Biochemist: This site on an anti-sigma factor antagonist from Spirochaetia mixes nonpolar helical side chains with acidic residues and loop backbone. How does a binder cover the greasy parts while satisfying the polar groups beside them?

The target sequence is: MQIEVRNLERASILNLKGRLDLEHVARLSESVMEALNRSQKYIVLNMIDVTDISSTGIGRILQLSRECESRGAALALSDPSAVVEYVLDLARLKDIFQIYASDQEALEKLQR

The starting minibinder, 93 residues long, is: SLLFSKSEEESARELADEVFDEGGVVSRKGKYGEILVAKNERGLKLFARKDGKKLVKELPIEKVDKKEFLKALKSFSEEIGISFEDVVKYLLQ

Co-folded model of the target and the binder:
Amino acid sequence: MQIEVRNLERASILNLKGRLDLEHVARLSESVMEALNRSQKYIVLNMIDVTDISSTGIGRILQLSRECESRGAALALSDPSAVVEYVLDLARLKDIFQIYASDQEALEKLQR
Amino acid sequence: SLLFSKSEEESARELADEVFDEGGVVSRKGKYGEILVAKNERGLKLFARKDGKKLVKELPIEKVDKKEFLKALKSFSEEIGISFEDVVKYLLQ
């Protein structure tokens, strides 16, 4: 999995590419924690290029969302790929994440 | 082409087998955008997304066998403007 980070004034957009599974969850955690250490208030995981997601990957995003919340920040998902949408819908987890169609929509909704 | 008609039938059968006998989901992202086909406890799901436009079709469990899957996929391919043969090959890449 590759992660490209775009840092804005109050937000970081993390573009995830590839598989989000046991082998790659540490990379995700490192990137999110780096954004939190930069005092970012909004973290957006862009998932347009995510090719697969496992239960371990989902669990890590949940854990990171709680970590963001504990630090007064917010985490959202954007641009979910078809496979991500399918897996979250099948697992009935769509409602526990803040999911938006685009990075811009995510930033707008998170800053309300 | 005529040279691939037997191969086309074999490819369609292979896709149906993969959806019904393995993992239950096949998806691809590339030149035709995103196409996903899946079978789960709720039935069949067909999904396409390209250039910000999305089409979703769902069929209930009682209509879901390999023949009905291929029939639904053919209808779906017509709606998205891509030949059935090309959609099957795209998903199997």
């Amino acid at each position: 999995m590759q992660i490209e980070v775009r840092n804005l004034e109050r937000a970081s957009i993390l573009n995830l590419k590839g598989r989000l599974d046991l082998e790659h969850v540490a990379r995700l955690s490192e990137s999110v924690m780096e954004a939190l250490n930069r005092s970012q208030k909004y973290i957006v995981l862009n998932m347009i290029d995510v090719t697969d997601i496992s239960s371990t990957g989902i669990g890590r995003i949940l854990q990171l969302s709680r970590e963001c919340e504990s630090r007064g920040a917010a985490l959202a998902l954007s641009d979910p790929s078809a496979v991500v949408e399918y897996v979250l819908d099948l697992a009935r987890l769509k409602d526990i994440f803040q999911i938006y169609a685009s990075d811009q929509e995510a930033l707008e909704k998170l800053q309300r | 082409s005529l040279l691939f008609s037997k191969s086309e039938e074999e490819s369609a059968r292979e896709l149906a087998d993969e959806v019904f006998d393995e993992g239950g989901v096949v998806s691809r992202k590339g030149k035709y955008g995103e196409i996903l086909v899946a079978k789960n406890e709720r039935g069949l799901k067909l999904f396409a997304r390209k250039d910000g436009k999305k089409l979703v079709k769902e069929l209930p469990i009682e209509k879901v066998d390999k023949k009905e899957f291929l029939k639904a996929l053919k209808s779906f391919s017509e709606e998205i403007g891509i030949s059935f043969e090309d959609v099957v090959k795209y998903l199997l890449q």

Structural biologist: It approaches with the face of a beta sheet. All the structures and binding changes here are computed from modelled interfaces, not measured. Each step mutates the current lead, the best binder so far, and is compared with it.

Biochemist: Is the starting binder improved by V25Y?

Structural biologist: It appears so in the prediction. The valine, on the binder's first strand, touches only target Y86. Tyrosine keeps that contact, reaches target V83, V87 and D52, and hydrogen-bonds to D52. A ring with a polar tip plausibly suits this border between nonpolar and acidic surface. V25Y becomes the current lead.

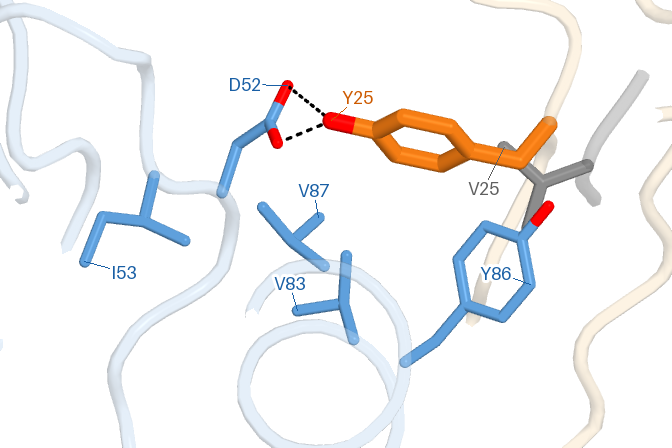
V25Y, with the old side chain gray, the new one orange, and target D52, I53, V83, Y86 and V87 blue. In every panel, a dashed line is a polar contact in that particular model; the text counts only contacts that most of the models share.

Biochemist: Which better describes the variant with S27H, E34Q and N40V: stronger than the current lead, or weaker?

Structural biologist: Much weaker, by prediction. In the lead, binder S27 rests against target V83, binder E34 hydrogen-bonds to the backbone of target A82, and binder N40 hydrogen-bonds to target Y86. The mutations add bulk, remove a charge and remove a polar group, respectively. No reliable pose emerges, so I can't apportion the damage.

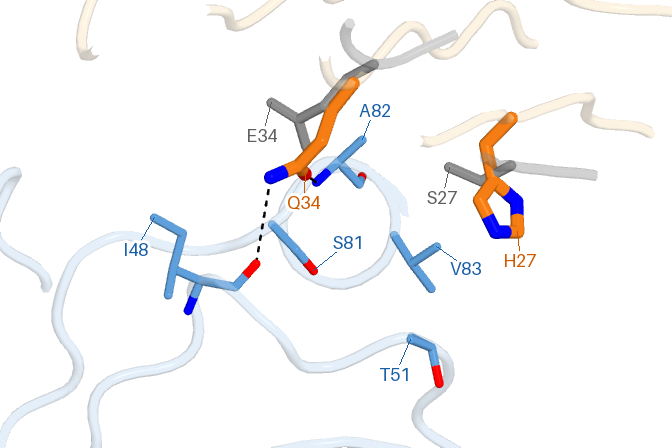
E34Q and S27H beside target I48, T51, S81, A82 and V83.

Biochemist: Would E34Y, K45L and R49S hurt how the binder sticks?

Structural biologist: Yes, they're predicted to hurt badly. Besides replacing the glutamate at the target backbone, they alter binder K45, which lies against target Y86, and remove binder R49's salt bridge to target E85. Lost polar pairing is a reasonable suspicion, but the new contacts are uncertain.

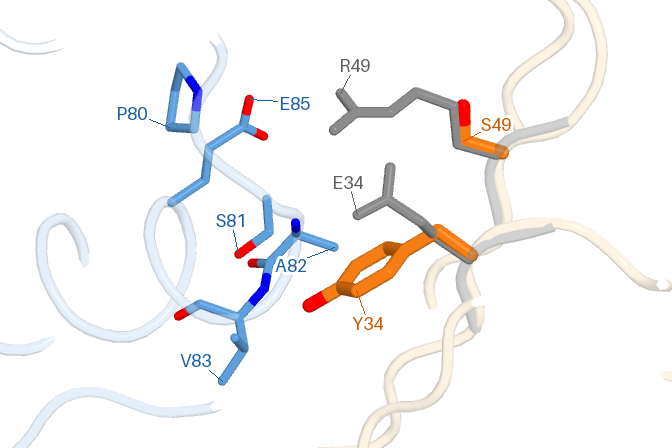
E34Y and R49S laid onto the earlier design's pose, with target P80, S81, A82, V83 and E85.

Biochemist: Choose one label for K29Q: beneficial, detrimental or neutral.

Structural biologist: Detrimental, as modelled. The first-strand lysine hydrogen-bonds to the backbone of target I48. The shorter, neutral glutamine only grazes target I48, D49, V50 and S81, so in this setting it seems to give up a hold on the loop without finding another.

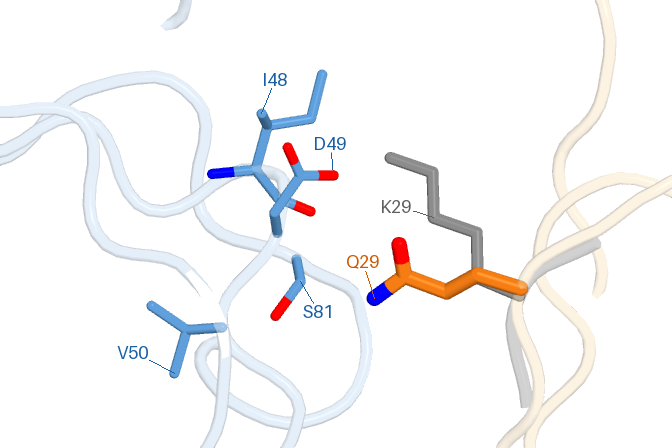
K29Q beside target I48, D49, V50 and S81.

Biochemist: Tell me whether Y25H, S27M and A38M affect binding.

Structural biologist: They seem to: predicted binding weakens sharply. The tyrosine reaching target D52 is gone, and methionines replace small binder residues facing target V83 and Y86. Shorter reach or crowding could be responsible, though there's no dependable structure to check.

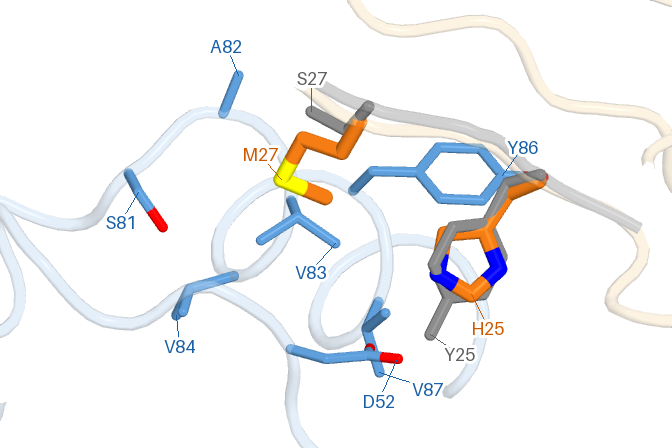
Y25H and S27M laid onto the earlier design's pose, with target residues including D52, V83, Y86 and V87.

Biochemist: Is the binder improved by E34H alone?

Structural biologist: It appears not; computed binding is far worse, and the binder can't be placed confidently. A carboxylate is a good acceptor for a backbone NH such as that of target A82. I infer that a bulky, mostly neutral imidazole substitutes poorly at this second-strand position.

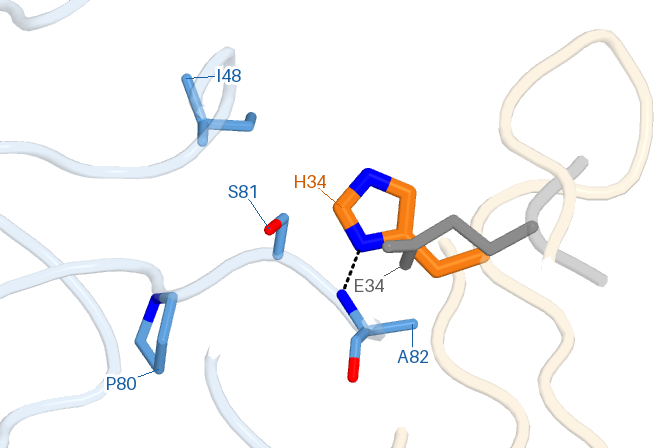
E34H beside target I48, P80, S81 and A82.

Biochemist: And E34D: a stronger binder or a weaker one?

Structural biologist: A weaker one is predicted. Aspartate still touches target A82 and bonds to its backbone. However, binder K29 loses its hydrogen bond to target I48 and simply leans on target I48 and D49. Perhaps the shorter acid keeps its partner at the price of shifting the sheet.

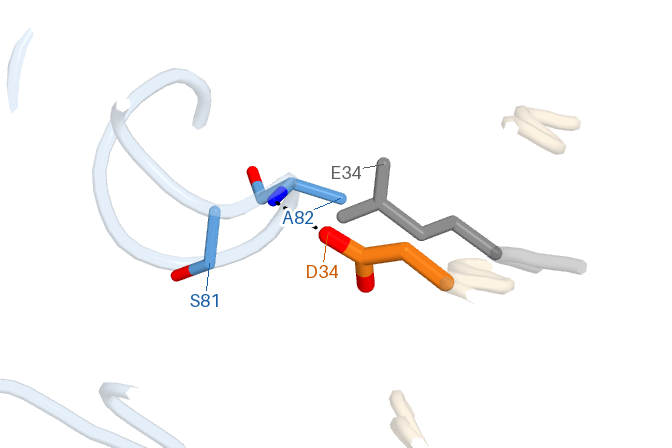
E34D beside target S81 and A82.

Biochemist: Would Y25K, S27H and K39F hurt?

Structural biologist: Yes, a large loss is expected, with no trustworthy pose. Lysine could pair with target D52, but lacks the ring that covers target V83, Y86 and V87. Histidine adds bulk nearby, while binder K39 only brushes target Y86 to begin with. Their effects can't be separated.

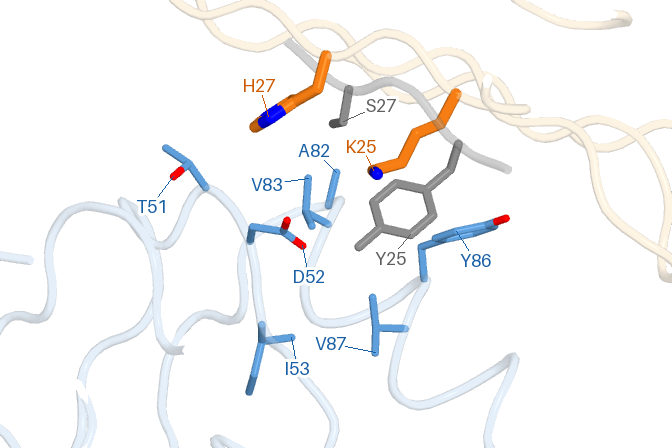
Y25K and S27H with target residues including D52, V83, Y86 and V87.

Biochemist: What label fits K29L, A38Y and K39I?

Structural biologist: Strongly detrimental, in the prediction. Leucine can't make binder K29's hydrogen bond to the target loop, and tyrosine may not fit where binder A38 sits against target Y86. Both explanations are inferences, since the modelled complex is unreliable.

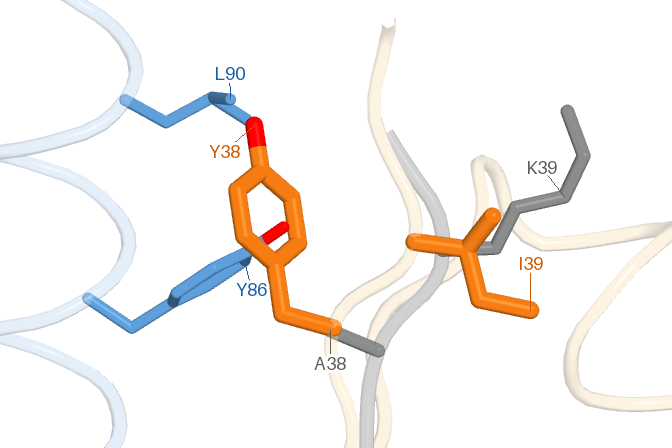
A38Y and K39I laid onto the earlier design's pose, with target Y86 and L90.

Biochemist: Tell me whether K29Q, F47V and A48S together affect binding.

Structural biologist: They seem to: predicted binding improves, and all three join the current lead. Binder Q29 now lies against target D49 and T51 and hydrogen-bonds to the backbone of target V50. On the binder's third strand, V47 still meets target A82, while S48 has no steady target contact. Binder E34 gains a bond to the backbone of target V83, and binder K54 replaces R49 as the partner of target E85.

Since K29Q alone is unfavorable, context matters. The smaller valine may let the sheet settle differently, but nothing separates its effect from the serine's.

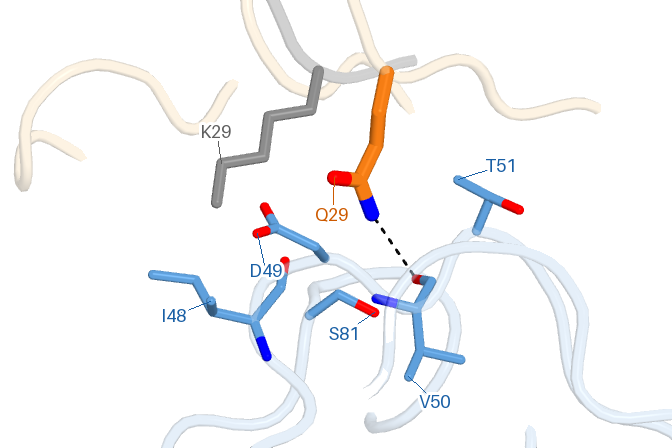
K29Q with target I48, D49, V50, T51 and S81.

Biochemist: Is this new lead improved by K45H?

Structural biologist: It appears not; modelled binding worsens. The third-strand lysine hardly reaches target Y86 in this lead, whereas histidine sits against it. The contacts don't explain the loss, and added contact evidently needn't help.

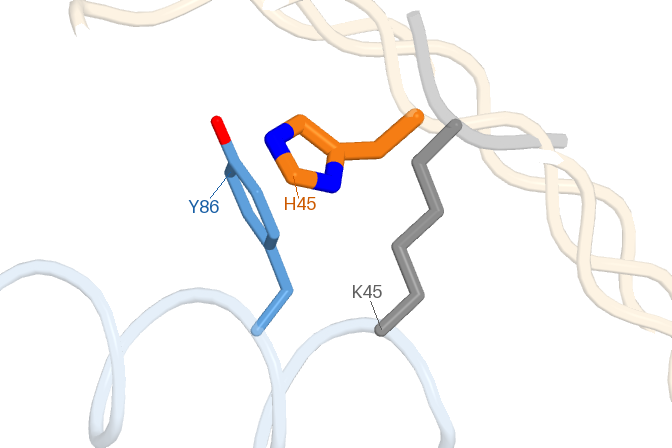
K45H beside target Y86.

Biochemist: Do N40D, R42L and R49Y give a stronger binder or a weaker one?

Structural biologist: A far weaker one, as computed, with no clear placement. Binder N40 hydrogen-bonds to target Y86, which aspartate could also do. Leucine, though, can't keep the salt bridge from binder loop residue R42 to target D89, and tyrosine puts a ring where binder R49 skims target I48, S81 and A82. Any of them might contribute.

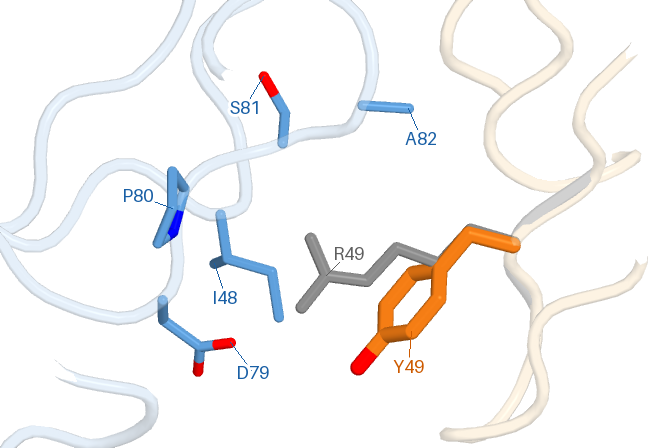
R49Y laid onto the earlier design's pose, with target I48, D79, P80, S81 and A82.

Biochemist: Would E18K, Q29I and N40D hurt?

Structural biologist: No, they're predicted to help, and this becomes the current lead. Binder I29 gives up the backbone bond to target V50 but stays against target D49 and T51. Binder D40 keeps the hydrogen bond to target Y86 and adds contact with target L90. Position 18, in the binder's first helix, makes no steady target contact either way. Isoleucine's preference for strands or lysine's attraction to an acidic site might matter, but no mutation can take sole credit.

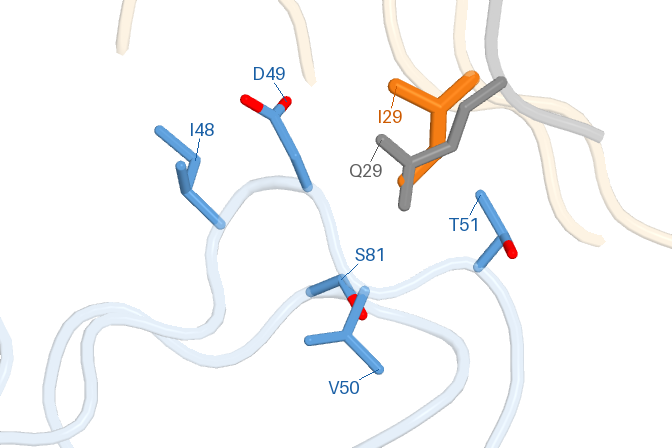
Q29I beside target I48, D49, V50, T51 and S81.

Biochemist: Choose a label for L36F, R49F and K54S.

Structural biologist: Detrimental, by a large predicted margin. In the lead, binder L36 nestles against target A82 and Y86, binder R49 now bonds to the backbone of target I48, and binder K54 pairs with target E85. The variant enlarges the leucine and removes both basic side chains. Its own contacts can't be read with confidence.

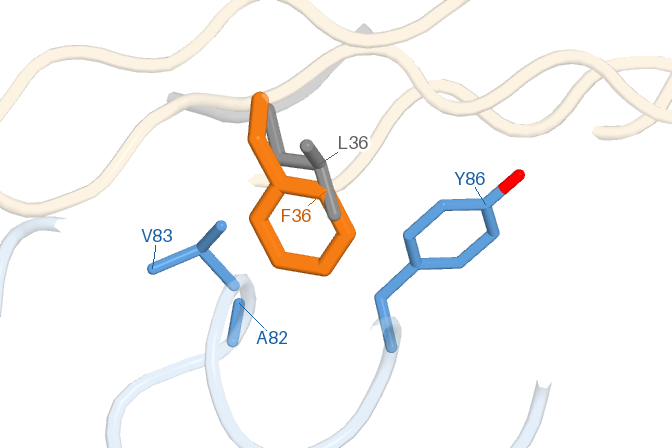
L36F laid onto the earlier design's pose, with target A82, V83 and Y86.

Biochemist: Does L36Y alone affect binding?

Structural biologist: It seems to: predicted binding weakens greatly, and no convincing pose remains. The space by target A82 and Y86 probably suits leucine better than an aromatic ring, which would also fit the variant containing L36F.

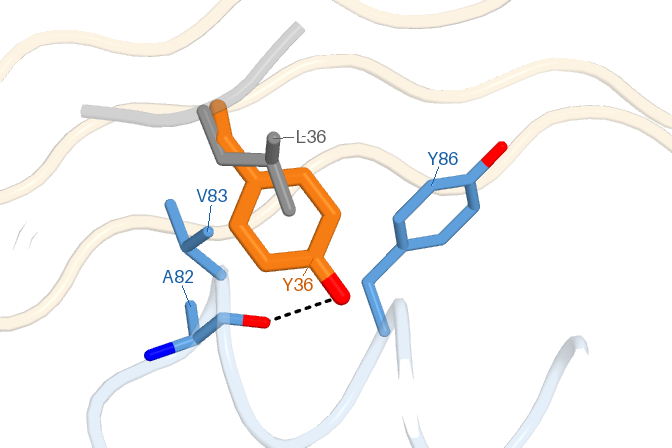
L36Y beside target A82, V83 and Y86.

Biochemist: Is the binder improved by Y25I, I29R and K54E?

Structural biologist: It appears not; computed binding is much worse. Binder I25 touches only target Y86, losing target D52, V83 and V87, and binder S27 also leaves target V83. Binder E54 loses the salt bridge to target E85, though binder R49 takes it over. Binder R29 gains a backbone bond to target I48 and a salt bridge to target D49, but these gains apparently can't offset the losses.

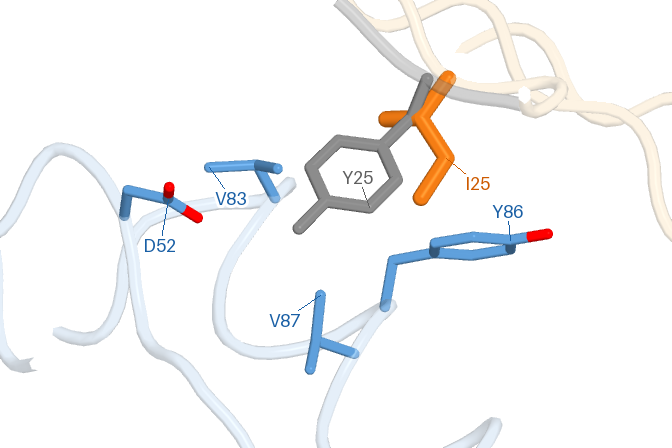
Y25I beside target D52, V83, Y86 and V87.

Biochemist: Which design comes out best overall?

Structural biologist: The one carrying E18K, V25Y, K29I, N40D, F47V and A48S. It's predicted to bind far better than the start, with a confidently modelled interface.

Its sequence is: SLLFSKSEEESARELADKVFDEGGYVSRIGKYGEILVAKDERGLKLVSRKDGKKLVKELPIEKVDKKEFLKALKSFSEEIGISFEDVVKYLLQ

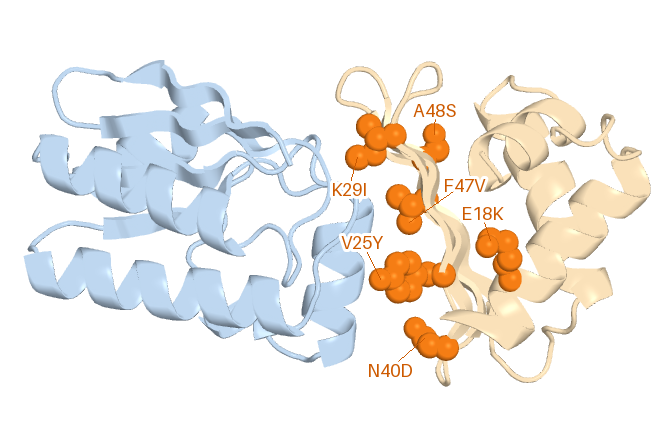
The whole final complex, with the target pale blue, the binder pale orange, and side chains that differ from the start as orange spheres.

Biochemist: So what does this target want from a binder?

Structural biologist: The predictions favor tyrosine at binder position 25, covering target V83, Y86 and V87 while bonding to D52, and glutamate at binder position 34, reaching the backbone of target A82 and V83. Single mutations support both, as well as leucine over tyrosine at binder position 36. Compact binder residues S27, A38 and V47 complete the fit against the helix.

Around that core, the evidence comes mostly from combinations. The favored binder sets I29 against the target loop, R49 at that loop's backbone, and D40 as a hydrogen-bond partner for target Y86. Its basic R42 and K54 meet target D89 and E85.

The predictions disfavor shortening binder E34 or making it histidine, an aromatic ring at binder position 36, and histidine at 45. Less certainly, they argue against enlarging binder positions 27 and 38 or stripping the positive charges that face the target's acids.